# Substitutions in a minibinder against a DUF86 domain-containing protein

The target is a DUF86 domain-containing protein from Candidatus Woesebacteria.

Target sequence: MSPVDIQIITRKAKLIEVDLAILAKNQPKSYKQYLKSATSQLIIERLLERIVGKMIDINYHLLSERCGFVPNNYTQSFTELGKRGIVSEKLANELAKSGGLRNALAHEYDEIDPKKIYESIEMALTQVPKYLKSVLKKIYTSCHG

Starting binder sequence: SAIEELVRDAQRELRRAAKDKPLSKKELQRLFVRLALDMDRLEEANFIAKDIEEALERVREESGADAGDLEFDLEGVDRFIFFIGEILREKAAA

Structure prediction before any mutation:
Amino acid sequence: MSPVDIQIITRKAKLIEVDLAILAKNQPKSYKQYLKSATSQLIIERLLERIVGKMIDINYHLLSERCGFVPNNYTQSFTELGKRGIVSEKLANELAKSGGLRNALAHEYDEIDPKKIYESIEMALTQVPKYLKSVLKKIYTSCHG
Amino acid sequence: SAIEELVRDAQRELRRAAKDKPLSKKELQRLFVRLALDMDRLEEANFIAKDIEEALERVREESGADAGDLEFDLEGVDRFIFFIGEILREKAAA
Repeated sequence: MSPVDIQIITRKAKLIEVDLAILAKNQPKSYKQYLKSATSQLIIERLLERIVGKMIDINYHLLSERCGFVPNNYTQSFTELGKRGIVSEKLANELAKSGGLRNALAHEYDEIDPKKIYESIEMALTQVPKYLKSVLKKIYTSCHG
Repeated sequence: SAIEELVRDAQRELRRAAKDKPLSKKELQRLFVRLALDMDRLEEANFIAKDIEEALERVREESGADAGDLEFDLEGVDRFIFFIGEILREKAAA
């Protein structure tokens, strides 16, 4: 993987860390409070969309440039990282199975499920930092698969 | 500054969106949140949902509108931008 590719992934990882800090600052105390604030819903939806989008970009970049593999979808982009040892298989599967994180990427024809989005806040705050640590540690290693 | 750039750019984009008809409160909130986050002014734009809600309340109080009747034509956009800028500058100075 070229030095430019390493810089791109490292920059996206830093941007995710910034968004996680803002997400933590805007975490509602309860689902009821989340539903009462249109502004909170909009901020959290957008932050999760940005975080997840950048993770997907990192996944595709790593798999294509390191492994010569182009994932077909959200789920495969994470499970392939696990299969190739870039993140632990446990973490990869948790991220791959998250309906709330996937729902954060919903477009105009898909409805956003506020319950799934709300439940994803704690998931993101706990698991995305682990993903970033693992990706950054493995950024220089060769792909096995 | 990052706050002044956000205020200027948000005013321009919100005025553009309000050009043909007033924005609803939700439309204005959505556009402002997107602009603030997507312009990567995050280091200086340490805002939270309360800051946006406070600016919206100041517009409502100034206009005398009932909460359900609040719309944002060009003047309303300019007043929102003035209040949110004021709030953000006060936070940065503290």

All structures, and all judgments of whether a change strengthens, weakens or preserves binding, are computed rather than measured.

## 1. L37S+D38E+D66E+G76I

In binder helix 2, L37 packs against target R46 and L47 and makes a backbone hydrogen bond to target R50, while D38 forms salt bridges with both arginines. Binder D66 and G76 make no stable contact. With these substitutions, the binder is predicted to grip the target far worse. No reliable pose emerges, and no single change can be blamed. The starting design is kept.

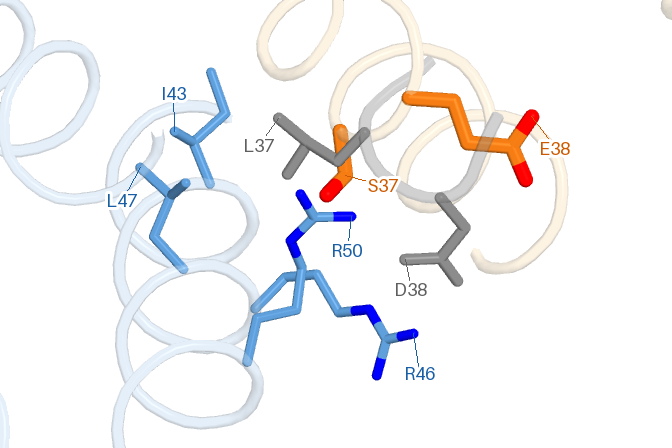
L37S and D38E on the earlier design's pose near target R46, L47 and R50, with old side chains gray, new ones orange and target residues blue. The close-ups each come from a single predicted structure, whose polar contacts are dashed; the text follows the consensus of the predictions, so the two can differ.

## 2. E71R

Binder E71 lies in a loop without steady target contact. If E71R is introduced, predicted binding stays about the same. The arginine also makes no lasting contact, which probably explains why the charge reversal matters little. It is not retained.

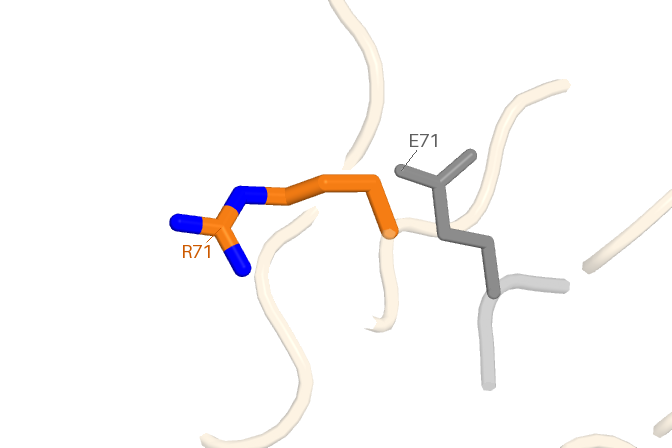
E71R, with no target residue near enough to draw.

## 3. E53D

E53, in binder helix 3, hydrogen-bonds to target T39 and packs against it. Carrying E53D, the binder improves in predicted binding over the starting design. Aspartate keeps the hydrogen bond without the packing; its shorter side chain may pay less for being held in place. This mutant becomes the best design so far.

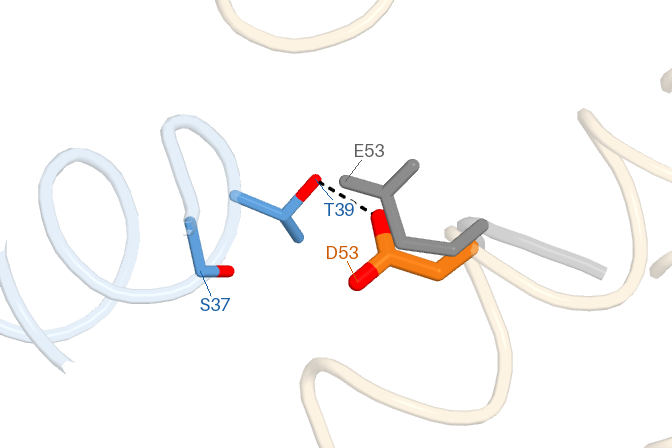
E53D beside target S37 and T39.

## 4. K26L

K26, in binder helix 2, has no consistent target contact. The K26L mutant is predicted to engage the target more strongly than the best design so far. Leucine just grazes target A38 and L42. A nonpolar group may suit these neighbors better than a charge, though such light contact is an incomplete explanation. K26L is carried forward.

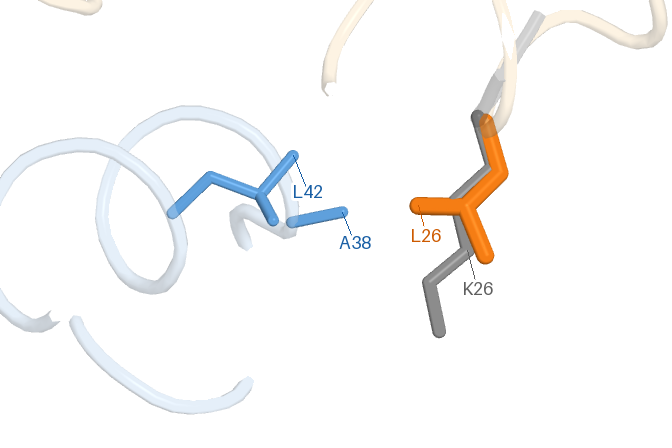
K26L near target A38 and L42.

## 5. L37S

Binder L37 rests against target R46 and L47, with its backbone bonded to target R50. The model suggests that L37S hinders recognition of the target. Serine keeps the backbone bond and R46 packing and adds a hydrogen bond to R46, against which binder R34 now also packs. In this pose, these gains apparently do not repay the lost nonpolar contact with target L47. Leucine stays.

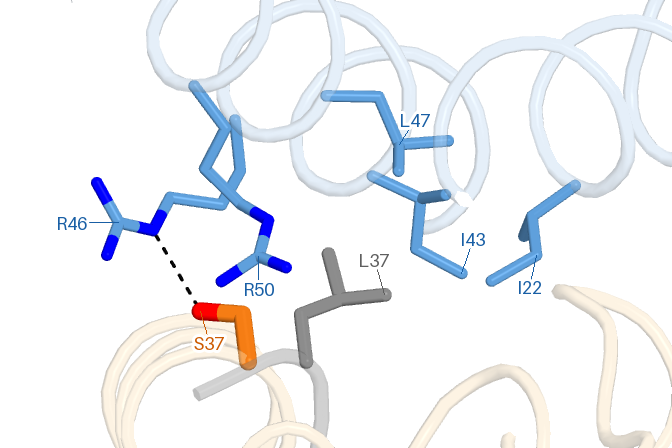
L37S among target I43, R46, L47 and R50.

## 6. L37F+F47T+I48L+D53V

Binder L37 contacts target R46, L47 and R50. In helix 3, F47 brushes target N26 and I43, I48 packs against target K25 and N26, and D53 hydrogen-bonds to target S37 and T39. With all four replaced, the binder is expected to grip much worse. It finds no dependable pose. Valine cannot make aspartate's side-chain hydrogen bonds and phenylalanine may crowd its site, but neither effect is isolated. The mutant is dropped.

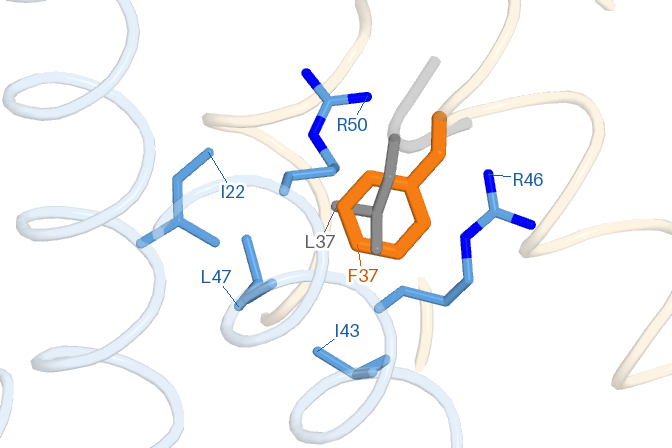
L37F near target I43, R46, L47 and R50.

## 7. A49L

A49, in binder helix 3, packs against target T39 and S40 and forms a backbone hydrogen bond with target N26. If A49L is introduced, the prediction is severe impairment. Leucine trades these interactions for packing on target N26 and I43. Binder E43 also loses target V18, and binder I48 loses target N26, suggesting that the added bulk unseats the helix. Alanine is kept.

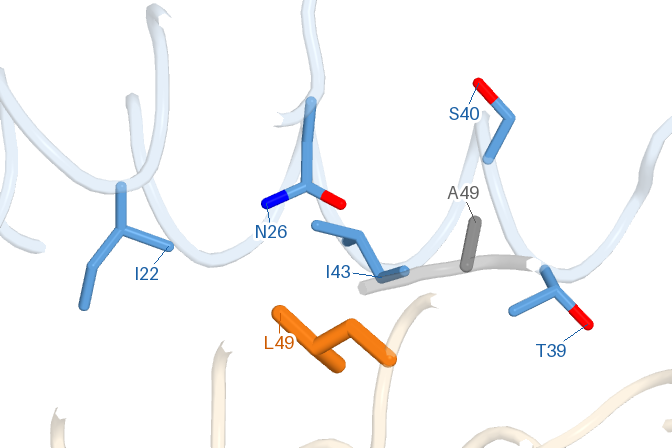
A49L among target N26, T39, S40 and I43.

## 8. R34H+I48Q+A49S+I52L

Binder R34 sits near the like-charged target R46. I48 packs against target K25 and N26, A49 contacts target N26, T39 and S40, and I52 packs against target T39. Carrying these substitutions, the binder has weaker predicted binding than the best design so far. H34 packs against target R46 and L52 keeps T39, but Q48 loses N26 and S49 loses S40. Poorer helix 3 packing may outweigh any relief of charge repulsion, although the effects cannot be separated. None is retained.

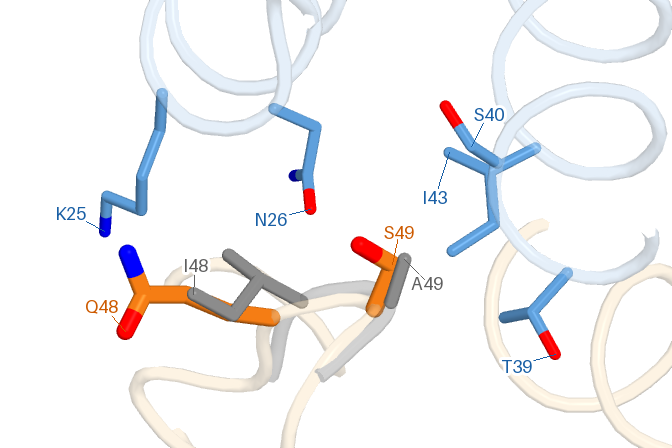
A49S and I48Q near target K25, N26, T39 and S40.

## 9. N46A

N46, in binder helix 3, hydrogen-bonds to target K25. The N46A mutant is predicted to engage the target about as strongly as the best design so far. Alanine loses the bond and only skims the lysine, so the bond seems to contribute little, perhaps because water can replace it. Asparagine stays.

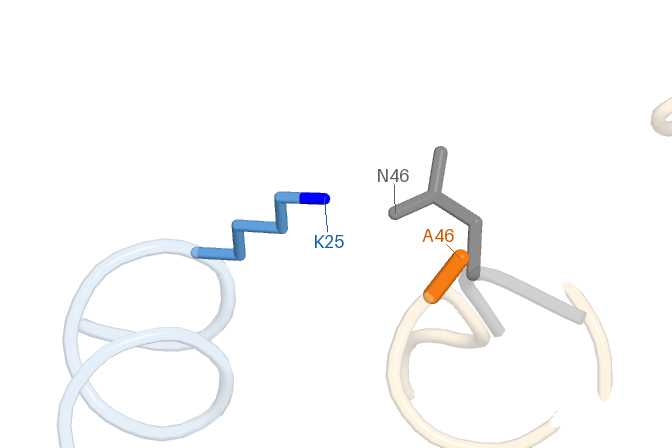
N46A beside target K25.

## 10. Q29I+A45L+E75A

Q29, in binder helix 2, hydrogen-bonds to target T39, whereas A45 and E75 lack stable contacts. The model suggests that this combination enhances recognition. I29 packs against target T39 and L42, while L45 and A75 stay out of steady contact. Nonpolar packing at position 29 is a plausible cause, but it is not tested alone and other contacts also change. All three are carried forward.

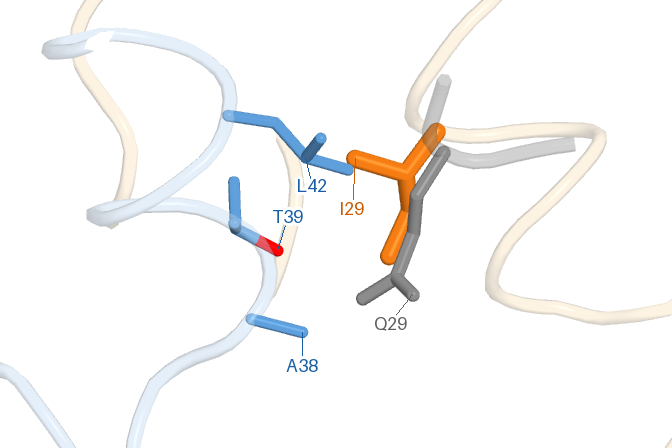
Q29I near target A38, T39 and L42.

## 11. I52V

Binder I52 packs against target T39. With I52V, the binder's predicted grip is worse. Valine still reaches T39, and binder A49 regains target S40. Having one carbon fewer, valine probably covers the threonine less fully. Isoleucine is kept.

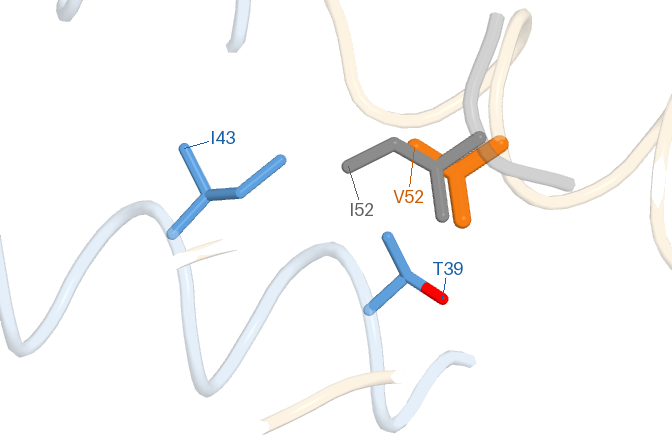
I52V near target T39 and I43.

## 12. K21G+L37S+I52V+F83L

Binder L37 contacts target R46, L47 and R50, and I52 rests on target T39; K21 and F83 have no steady contact. If these substitutions are introduced together, predicted binding improves, although L37S and I52V were each unfavorable alone.

The pose shifts. Binder S37 hydrogen-bonds to both target arginines, while D38 loses its salt bridges to them, and V52 stays on target T39. Binder I29 gains target A38, V33 gains target L42, and binder L42 moves from target V18 to L47. Binder L42 may thus supply the packing that serine gives up. G21 and L83 still make no lasting contact but could act through the fold; no one substitution can be credited. This mutant becomes the best design so far.

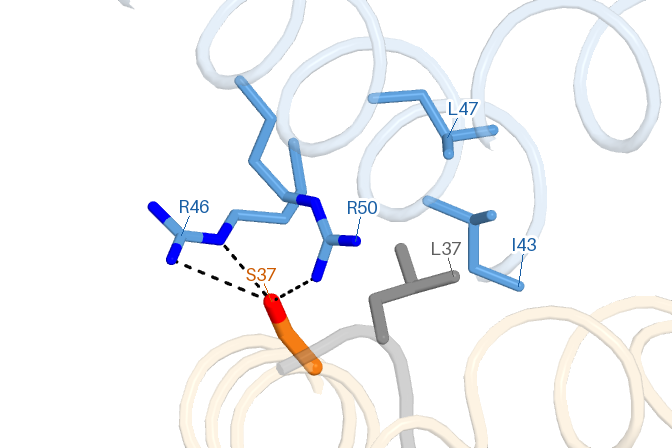
L37S beside target R46, L47 and R50.

## 13. V52A

Binder V52 lies against target T39. Carrying V52A, the binder is predicted to be impaired relative to the best design so far. Alanine scarcely reaches the threonine. As with I52V alone, trimming the side chain probably removes useful packing. Valine stays.

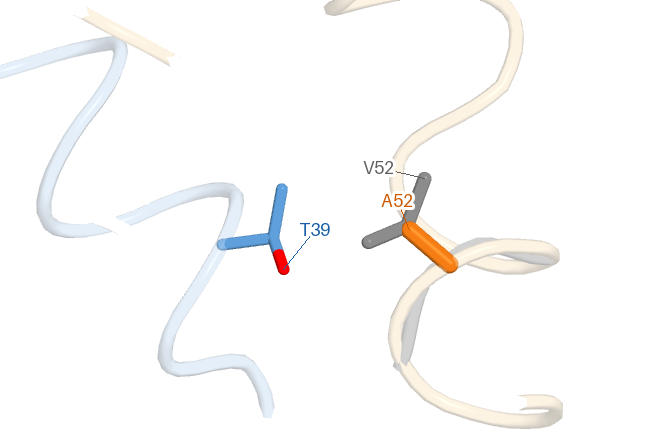
V52A beside target T39.

## 14. V33F

V33, in binder helix 2, nestles among target L42, I43 and R46. The V33F mutant is expected to engage the target far less strongly. The ring contacts target I43, R46 and L47 but not L42. Binder I29 loses target A38, and binder L42 loses target L47. Phenylalanine seems too large here, and new salt bridges from binder D38 and D40 to target R46 and R50 do not compensate. It is discarded.

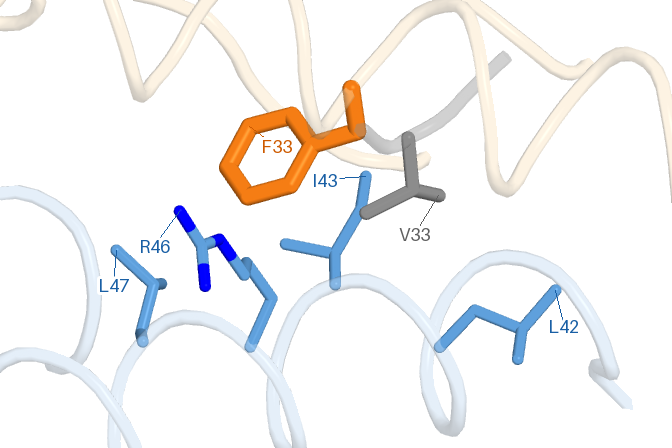
V33F among target L42, I43, R46 and L47.

## 15. I29T

Binder I29 packs against target A38, T39 and L42. The model suggests that I29T greatly hinders recognition. Threonine keeps T39 and L42 but loses A38. Further away, binder S37 loses a hydrogen bond to target R50, and binder L42 leaves target L47 and R50. A smaller, more polar residue probably anchors helix 2 less well. Isoleucine is retained.

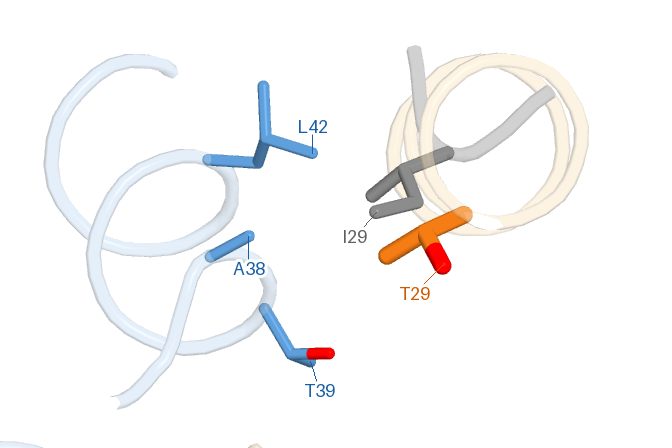
I29T near target A38, T39 and L42.

## 16. L42Q+E43R+L56A

In binder helix 3, L42 packs against target L47 and R50, E43 packs against target I22 and forms a salt bridge with target K25, and L56 grazes target T39. With these substitutions, the modelled grip is far worse. The pose moves: Q42 hydrogen-bonds to target R11, R43 only brushes target V18, and A56 has no steady contact. Lost nonpolar packing and a positive charge introduced near target K25 could both contribute. The mutant is dropped.

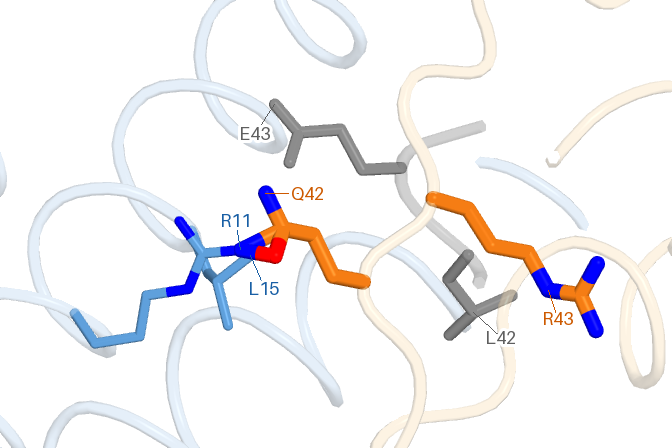
L42Q and E43R near target R11 and L15, with the old binder laid onto the new pose.

## 17. N46A

In the current pose, binder N46 packs against target I22, N26 and I43 and hydrogen-bonds to target N26 through both side chain and backbone. If N46A is introduced now, the prediction is improved binding. Alanine keeps only the I43 packing, so the contacts alone do not explain the gain. A small, helix-favoring residue may suit this more enclosed setting, whereas it made little difference beside target K25 in mutant 9. N46A is retained.

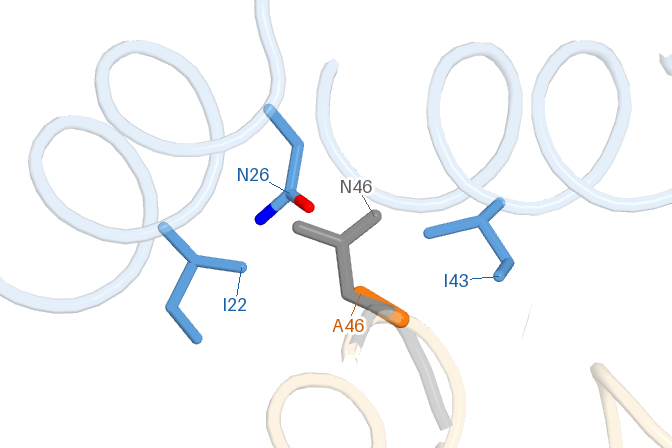
N46A among target I22, N26 and I43.

## The best design and what the target favors

Mutant 17 is the best design overall, with far better predicted binding than the start and a confidently modelled interface. It carries K21G+K26L+Q29I+L37S+A45L+N46A+I52V+E53D+E75A+F83L.

Final binder sequence: SAIEELVRDAQRELRRAAKDGPLSKLELIRLFVRLASDMDRLEELAFIAKDVDEALERVREESGADAGDLEFDLAGVDRFIFLIGEILREKAAA

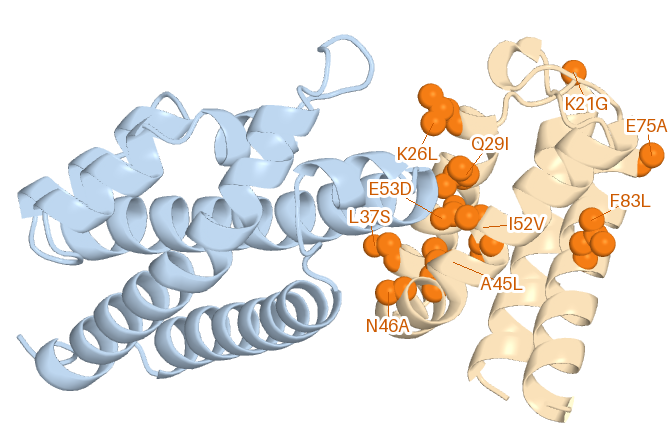
The final complex, with the target pale blue, the binder pale orange and side chains that differ from the start as orange spheres.

The predictions favor closely fitted nonpolar side chains from binder helices 2 and 3 against the target's helical surface. Isoleucine at binder position 29 and valine at 33 cover target A38, T39, L42 and I43. Leucine at 26 is preferred to lysine, and binder L42 and L45 rest on target L47 and I43, respectively. Position 52 favors a branched aliphatic residue against target T39, while alanine suits position 49 and, in the final pose, position 46.

Polar partners complete the interface: binder D53 with target S37 and T39, binder E43 with target K25, and binder S37 with target R46 and R50. That serine is favored only alongside other changes, in the shifted pose.

The predictions argue against extra bulk at binder positions 33 and 49, threonine at 29, shrinking position 52 on its own, and jointly making 42 polar and 43 positive. Added salt bridges do not appear to make up for disturbed packing, and a substitution's value can change when the pose does.